The binder covers a patch of β-strands and adjoining loops on a bacterial FHA domain-containing protein, where exposed leucine, isoleucine, phenylalanine and proline side chains lie among polar and charged ones.

Target sequence: MNNSKQSSRLIGWLISYDLDALGKAYEIRAGRTLITSGNGDGRRTITISSSDLSAPHLAMNASAKHTLQVQDIFSEAGSFITRNGSSEEQPLSGPAEIKHGDWLRIGTKARFQLCLIDGPAR

The binder is a nanobody, numbered sequentially rather than by an antibody scheme.

Starting sequence: DVQLVESGGGLVQPGGSLRLSCAASGDISSILVNGWYRQAPGKQRELVATIVTWGTAYYADSVKGRFTISRDNAKNTVYLQMNSLRPEDTAVYYCNAKAYGPGGRRLDYWGQGTLVTVSS

A model of the two together, with the target as the first chain:
């Protein structure tokens, strides 16, 4: 029986070509992680040094069942989701689940695609 | 609706300490972020510190290492412990709470402010 509270389990990546033309990948692990432009006094941050991101900007809550919820935490430039297969971008205004293949724009220009490992069972 | 009431301001000598309190009441279950801001005379209001509801805190560079934000969930109170105070910390300090309301609207709640004066 898998422990659903395992905070270190790798469940996927956020991948962007807007920060580095060769691409950058950020690991998503079970537990809570903040996306931020500056360091906080807590652990579990993804720091992206950019003038259009806030500190903090976005909260991620990842489960050991390979699900991801995100919530913008009152960023100045906002956070936005585009569902896989849709051309329409929507602002994040509360908690939202994002799924494999969905896109997340954080701030004014950095776009990330969510890659989730199919699971859990193993 | 949320009401915020600050207390703990006053006159203190350089190098001294003060602890500000911000008591929250009303519909507080939707609050995600609490913060302290300050405004010196003739200047724009600036962020001092924020705390996310699960306890992660962020600080302005000018106060990092000297100020600590904390939250007592049982008392619905946010604190700002200010140590090693300097004359440039003189300002009105405002407590802030941020929540999402109906339809995903961003809601900001502000206290009335409490004056901190750091002077010899």
């Amino acid at each position: 029986m898998n422990n659903s509270k395992q905070s270190s389990r790798l469940i996927g990546w956020l991948i962007s070509y807007d920060l580095d033309a060769l691409g950058k990948a950020y690991e998503i692990r079970a537990g809570r992680t903040l996306i931020t432009s500056g360091n906080g006094d807590g652990r579990r941050t993804i720091t992206i040094s950019s003038s259009d991101l806030s500190a903090p900007h976005l909260a991620m809550n990842a489960s050991a069942k390979h699900t991801l919820q995100v919530q913008d935490i009152f960023s100045e430039a906002g956070s936005f989701i585009t569902r896989n297969g849709s051309s329409e971008e929507q602002p994040l205004s509360g908690p939202a689940e994002i799924k494999h293949g969905d896109w997340l724009r954080i701030g004014t220009k950095a776009r990330f695609q969510l890659c989730l490992i199919d699971g859990p069972a193993r | 609706d949320v009401q915020l009431v600050e207390s703990g301001g006053g006159l203190v000598q350089p190098g001294g300490s003060l602890r500000l309190s911000c008591a929250a009441s009303g519909d507080i279950s939707s609050i995600l972020v609490n913060g302290w801001y300050r405004q010196a005379p003739g200047k724009q209001r600036e962020l001092v510190a924020t705390i996310v509801t699960w306890g992660t805190a962020y600080y302005a560079d000018s106060v990092k290492g000297r100020f600590t934000i904390s939250r007592d969930n049982a008392k619905n109170t946010v604190y700002l412990q200010m140590n090693s105070l300097r004359p440039e910390d003189t300002a009105v300090y405002y407590c802030n709470a941020k929540a999402y309301g109906p339809g995903g609207r961003r809601l900001d709640y502000w206290g009335q402010g409490t004056l901190v004066t750091v002077s010899s």

All structures and mutation effects here come from computation, not measurement. Each variant is built on and compared with the current lead, the best design so far.

## Variant 1

In CDR2, Thr56 to Val changes a residue resting on target Leu34, and Ala57 to Thr changes one whose backbone hydrogen-bonds to target Asp41. Following these mutations, the binder is predicted to bind more strongly, and it becomes the current lead.

The binder shifts and loses those hydrogen bonds, but Val56 adds target Arg32, and binder Trp54 leaves target Leu34 for Met60 and Asn61. Better packing may outweigh the lost bonds.

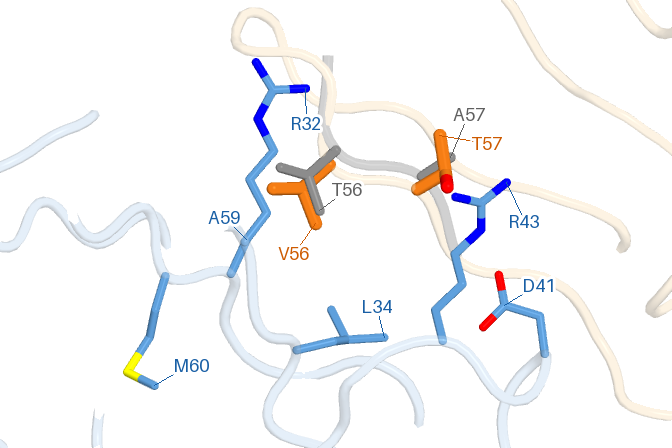
Thr56 to Val and Ala57 to Thr (old side chains gray, overlaid on the new pose; new ones orange) near target Arg32, Leu34 and Asp41 (blue). In every panel, a dashed line is a polar contact in that particular model; the text goes by what most predictions agree on, which may be fewer bonds.

## Variant 2

Thr53 to Ile alters a CDR2 residue with no stable contact, and Ala99 to Ser a CDR3 residue grazing target Phe74. This variant is expected to bind less tightly than the current lead.

Ile53 reaches target Pro95, and hydrogen bonds form elsewhere to target Gln71 and Gly40. These gains leave the decline unexplained.

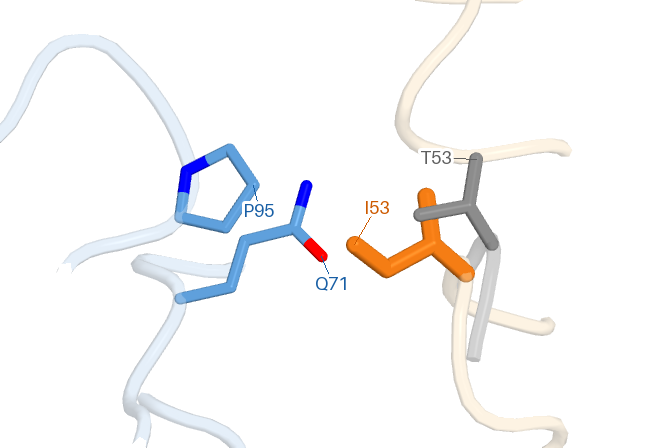
Thr53 to Ile beside target Gln71 and Pro95.

## Variant 3

Tyr58 to Phe removes a hydroxyl from the CDR2 ring lying on target Leu34, Gly40, Ala55 and Pro56. Lys98 to Tyr replaces a CDR3 contact with target Phe74. When both are applied, predicted binding weakens sharply.

No reliable pose emerges, so the cause is uncertain, though a ring at 98 might crowd target Phe74.

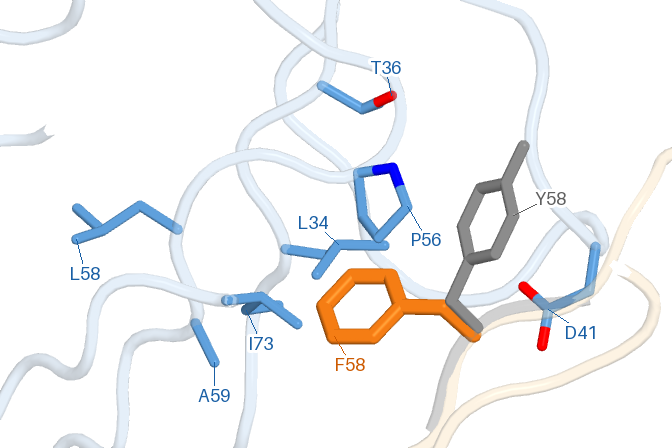
Tyr58 to Phe, overlaid on the lead's pose, near target Leu34 and Pro56.

## Variant 4

Tyr58 to Arg replaces the same ring, while Tyr100 to His shrinks a CDR3 ring lying against target Phe74, Ser93 and Gly94. Given these mutations, the binder is expected to bind far worse.

It cannot be placed with confidence. Losing both tyrosines plausibly weakens packing on both sides of the site.

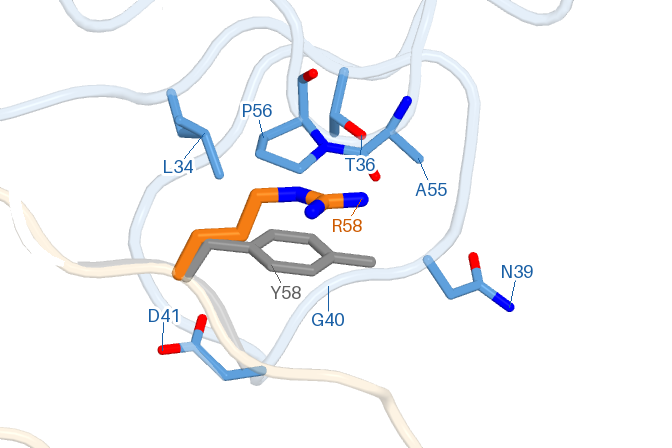
Tyr58 to Arg, overlaid on the lead's pose, near target Leu34, Ala55 and Pro56.

## Variant 5

Leu32 to Ile reshapes a CDR1 contact with target Gln71 and Phe74, and Thr57 to Asp charges a position skimming target Leu34 and Asp41. Following these changes, modelled binding is weaker.

Ile32 keeps Gln71 but loses Phe74, and Asp57 no longer touches Asp41. Poorer reach or repulsion between the acids could be responsible.

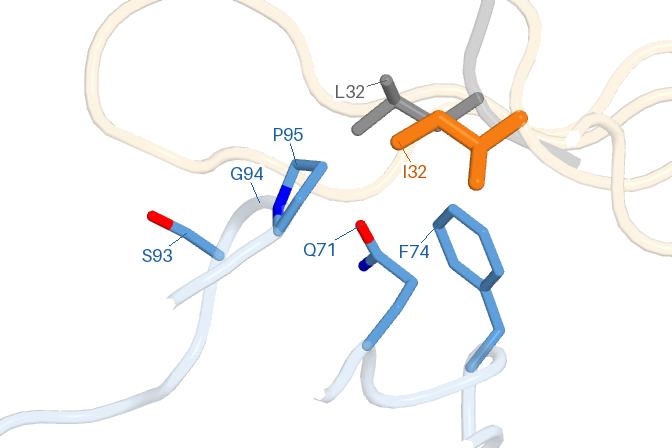
Leu32 to Ile near target Gln71 and Phe74.

## Variant 6

Val56 to Thr adds polarity against target Arg32 and Leu34, while Tyr58 to Phe trims the ring over target Ala55 and Pro56. The variant is predicted to bind about as well as the current lead, which stays.

The pose shifts: Phe58 adds target Thr36 and Asn39, Thr56 loses Arg32, and binder Trp54 returns to target Leu34. Gains and losses may cancel.

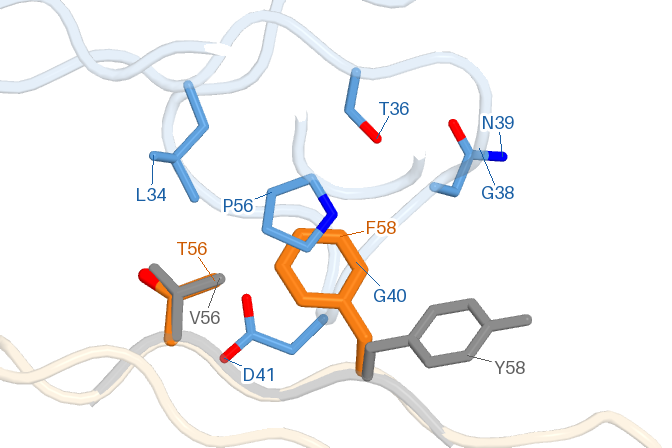
Tyr58 to Phe and Val56 to Thr, with the old binder overlaid, near target Leu34, Thr36 and Asn39.

## Variant 7

Thr57 to Val removes a hydroxyl near target Leu34 and Asp41, and Tyr100 to Met removes the ring on target Phe74, Ser93 and Gly94. When both are applied, computed binding weakens greatly.

Val57 meets Asp41, Met100 loses Gly94, and binder Arg106 loses its salt bridge to target Asp72. A flexible chain may brace CDR3 less well than a ring.

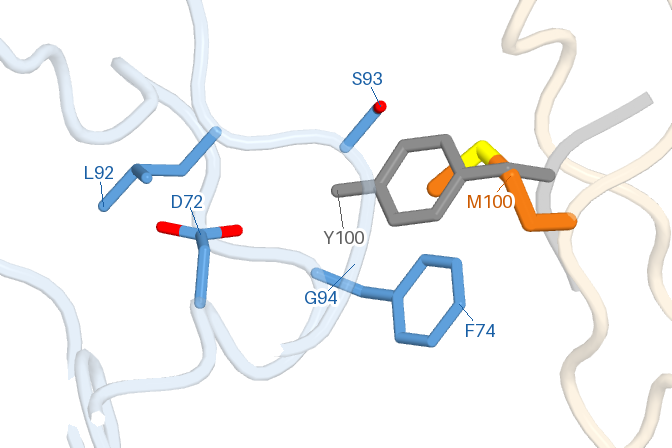
Tyr100 to Met near target Asp72, Phe74 and Gly94.

## Variant 8

Val52 to Thr changes a CDR2 contact with target Ile73, and Val56 to Thr one with target Arg32 and Leu34. With this pair, the binder is expected to bind far worse.

No dependable pose results. Each mutation swaps a methyl for a hydroxyl, and burying both together may be too costly.

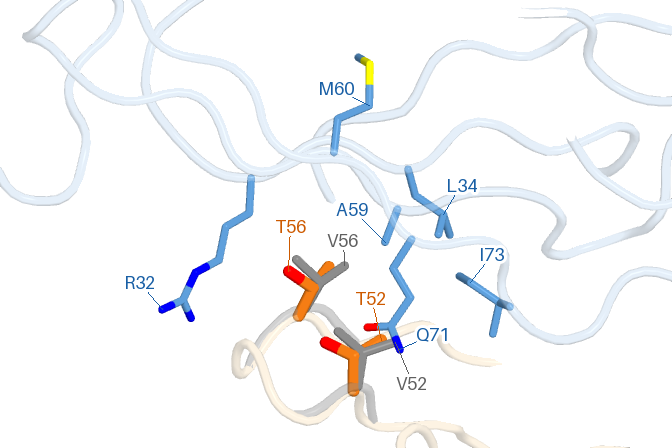
Val56 to Thr and Val52 to Thr, overlaid on the lead's pose, near target Leu34 and Ile73.

## Variant 9

Val52 to Thr, against target Ile73, now comes with Thr53 to Ile, at a position lacking a steady partner. Following these mutations, the binder is predicted to bind more strongly, and both are carried forward.

Thr52 keeps Ile73, and Ile53 brushes target Gln71 and Pro95. The backbone of binder Leu32 bonds to Gln71, and binder Trp54 gains Pro95. Each mutation appears earlier in a losing pair, so their value seems to depend on context.

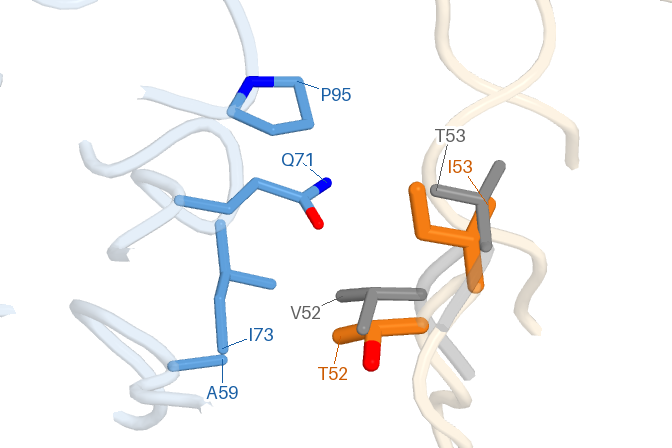
Val52 to Thr and Thr53 to Ile near target Gln71, Ile73 and Pro95.

## Variant 10

Ile53 to Val shortens the light contact with target Gln71 and Pro95, and Tyr100 to Leu replaces the ring on target Phe74. This variant is expected to bind much less tightly than the current lead.

Its placement is uncertain, but hydrophobicity alone may not suffice at 100.

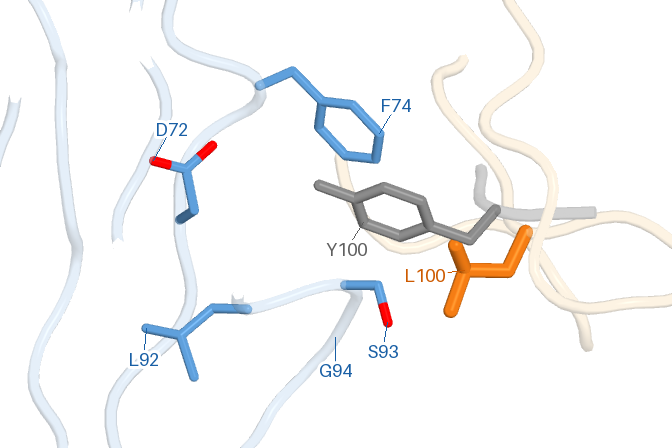
Tyr100 to Leu, overlaid on the lead's pose, near target Phe74 and Ser93.

## Variant 11

Thr57 to Ala trims a residue grazing target Leu34 and Asp41, and Tyr58 to Phe one lying on target Leu34, Ala55 and Pro56. When both are applied, predicted binding weakens.

Two hydroxyls are gone, yet the contacts persist and offer no explanation.

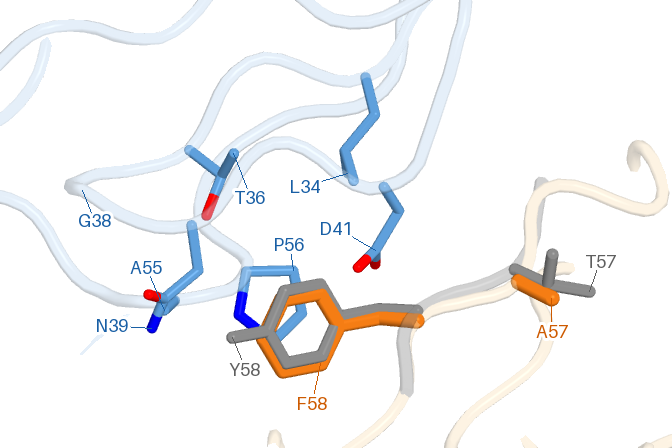
Tyr58 to Phe and Thr57 to Ala near target Leu34, Asp41 and Pro56.

## Variant 12

Thr52 to Ile adds bulk against target Ile73, and Tyr100 to Glu puts an acid where the ring meets target Phe74. Given both, the binder is expected to bind far worse.

There is no trustworthy pose. Crowding at 52, or negative charge near target Asp72, could contribute.

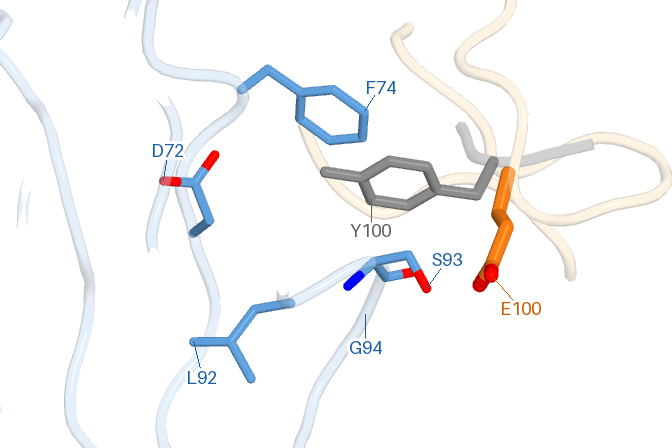
Tyr100 to Glu, overlaid on the lead's pose, near target Asp72 and Phe74.

## Variant 13

Ala99 to Val and Tyr100 to Pro alter CDR3 neighbors that respectively graze and press on target Phe74. Following these mutations, modelled binding is much weaker.

The binder finds no convincing position. Proline removes the aromatic ring and, beside a branched valine, may distort the loop.

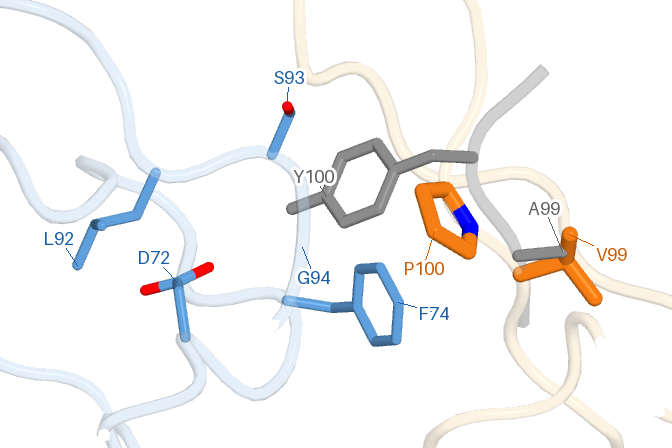
Tyr100 to Pro and Ala99 to Val near target Phe74 and Ser93.

## Variant 14

Leu32 to Phe enlarges a residue touching target Gln71, Phe74 and Pro95, and Val56 to Glu charges one touching target Arg32, Leu34 and Ala59. The variant is predicted to bind far less tightly than the current lead.

Its pose is unresolved. The ring may fit poorly, or glutamate may not suit the nonpolar contacts despite the nearby arginine.

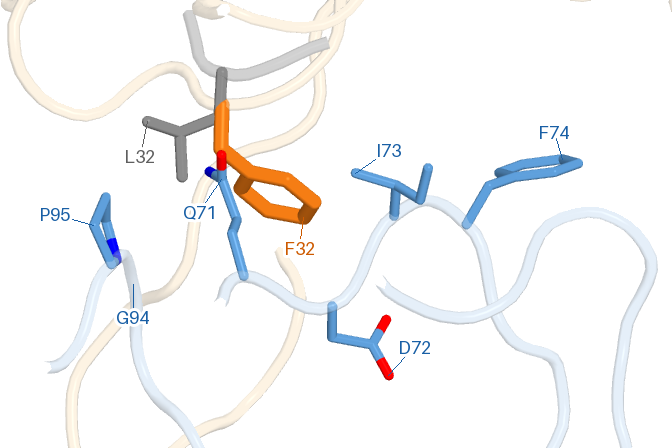
Leu32 to Phe near target Gln71, Phe74 and Pro95.

## Variant 15

Val56 to Thr and Tyr58 to Phe, both on target Leu34, return in a lead now carrying Thr52 and Ile53. When they are applied here, computed binding weakens sharply.

The binder shifts, Thr56 leaves target Arg32 and Ala59, and CDR1 loses contacts with target Gln71, Ile73 and Pro95. As in variant 8, threonine at both 52 and 56 appears poorly tolerated.

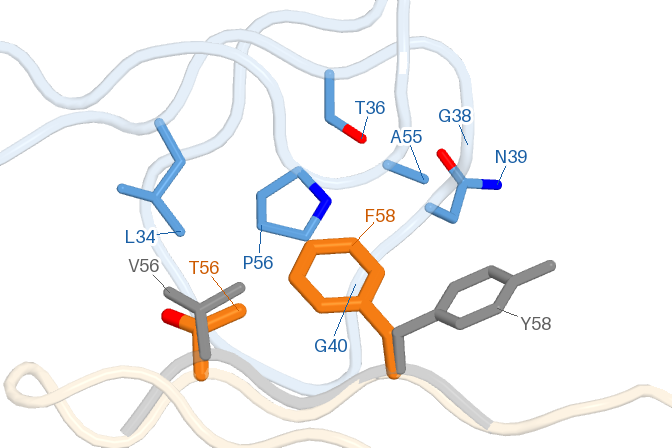
Tyr58 to Phe and Val56 to Thr, with the old binder overlaid, near target Leu34 and Gly40.

## Variant 16

Ile28 to Thr changes a CDR1 residue with no lasting target contact, and Ala99 to Ser one skimming target Phe74. Given these mutations, the binder is expected to bind better, and it becomes the current lead.

Neither position changes its contacts, so any benefit is probably indirect, perhaps through loop shape.

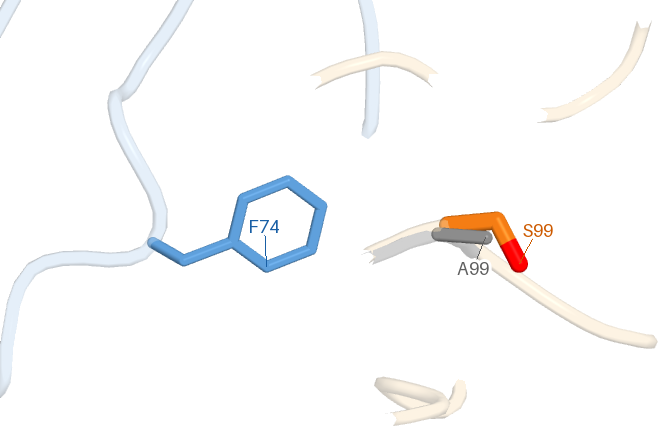
Ala99 to Ser beside target Phe74.

## Variant 17

Ile53 to Ala cuts back the residue brushing target Gln71 and Pro95, and Thr57 to Ser alters one now hydrogen-bonded to target Arg43. Following both, predicted binding is far weaker.

Ser57 makes a backbone bond with target Asp41, and binder Tyr58 bonds to target Thr36, but CDR1 loses contacts with target Gln71, Ile73 and Pro95. The branched residues may help keep CDR1 seated.

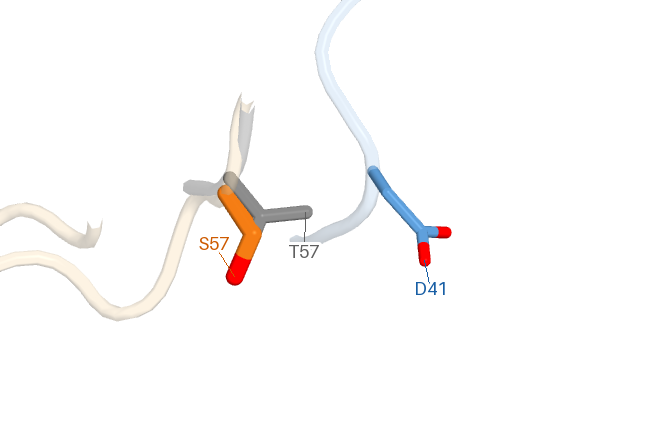
Thr57 to Ser, with the old binder overlaid, beside target Asp41.

## Variant 18

Leu32 to Phe and Tyr100 to Asp replace two residues that flank target Phe74. This variant is expected to bind much less tightly than the current lead.

Phe32 touches target Gln71, Gly94 and Pro95, and Asp100 bonds to the Gly94 backbone. Both lose Phe74, as does binder Arg106, which likely explains the drop.

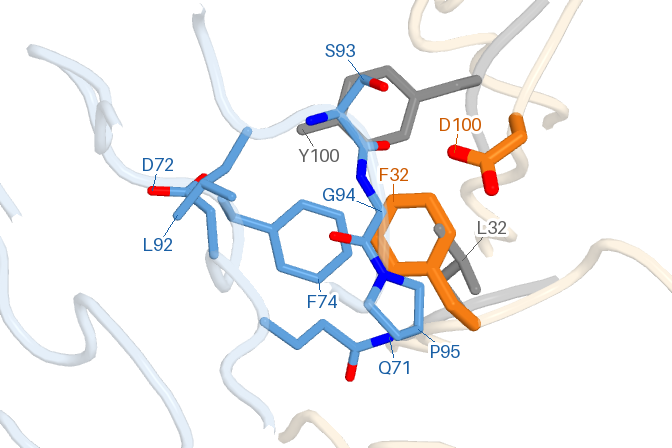
Leu32 to Phe and Tyr100 to Asp near target Gln71, Phe74 and Gly94.

## What the predictions favor

The best design is variant 16, with a confidently modelled interface and far better predicted binding than the start. It carries Ile28 to Thr, Val52 to Thr, Thr53 to Ile, Thr56 to Val, Ala57 to Thr and Ala99 to Ser.

Final sequence: DVQLVESGGGLVQPGGSLRLSCAASGDTSSILVNGWYRQAPGKQRELVATITIWGVTYYADSVKGRFTISRDNAKNTVYLQMNSLRPEDTAVYYCNAKSYGPGGRRLDYWGQGTLVTVSS

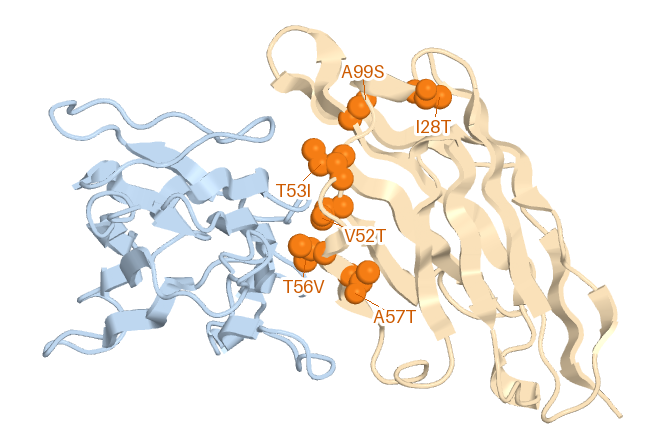
The final complex, with the target pale blue, the binder pale orange and the mutated side chains as orange spheres.

The predictions favor surrounding target Phe74 with binder Leu32, Val33, Lys98, Tyr100 and Arg106, the last also pairing with target Asp72. In CDR2, Trp54 spreads across the target's strands, while nonpolar Val56 and aromatic Tyr58 cover target Leu34, supported by branched Thr52, Ile53 and Thr57. Val33, Trp54 and Arg106 are never mutated, so their roles rest on contacts alone.

Because the mutations come in pairs, individual preferences remain inferences. The predictions most consistently favor keeping tyrosine at binder position 100. They also argue against replacing Leu32 or Tyr58, placing acids at 56, 57 or 100, and using threonine at both 52 and 56.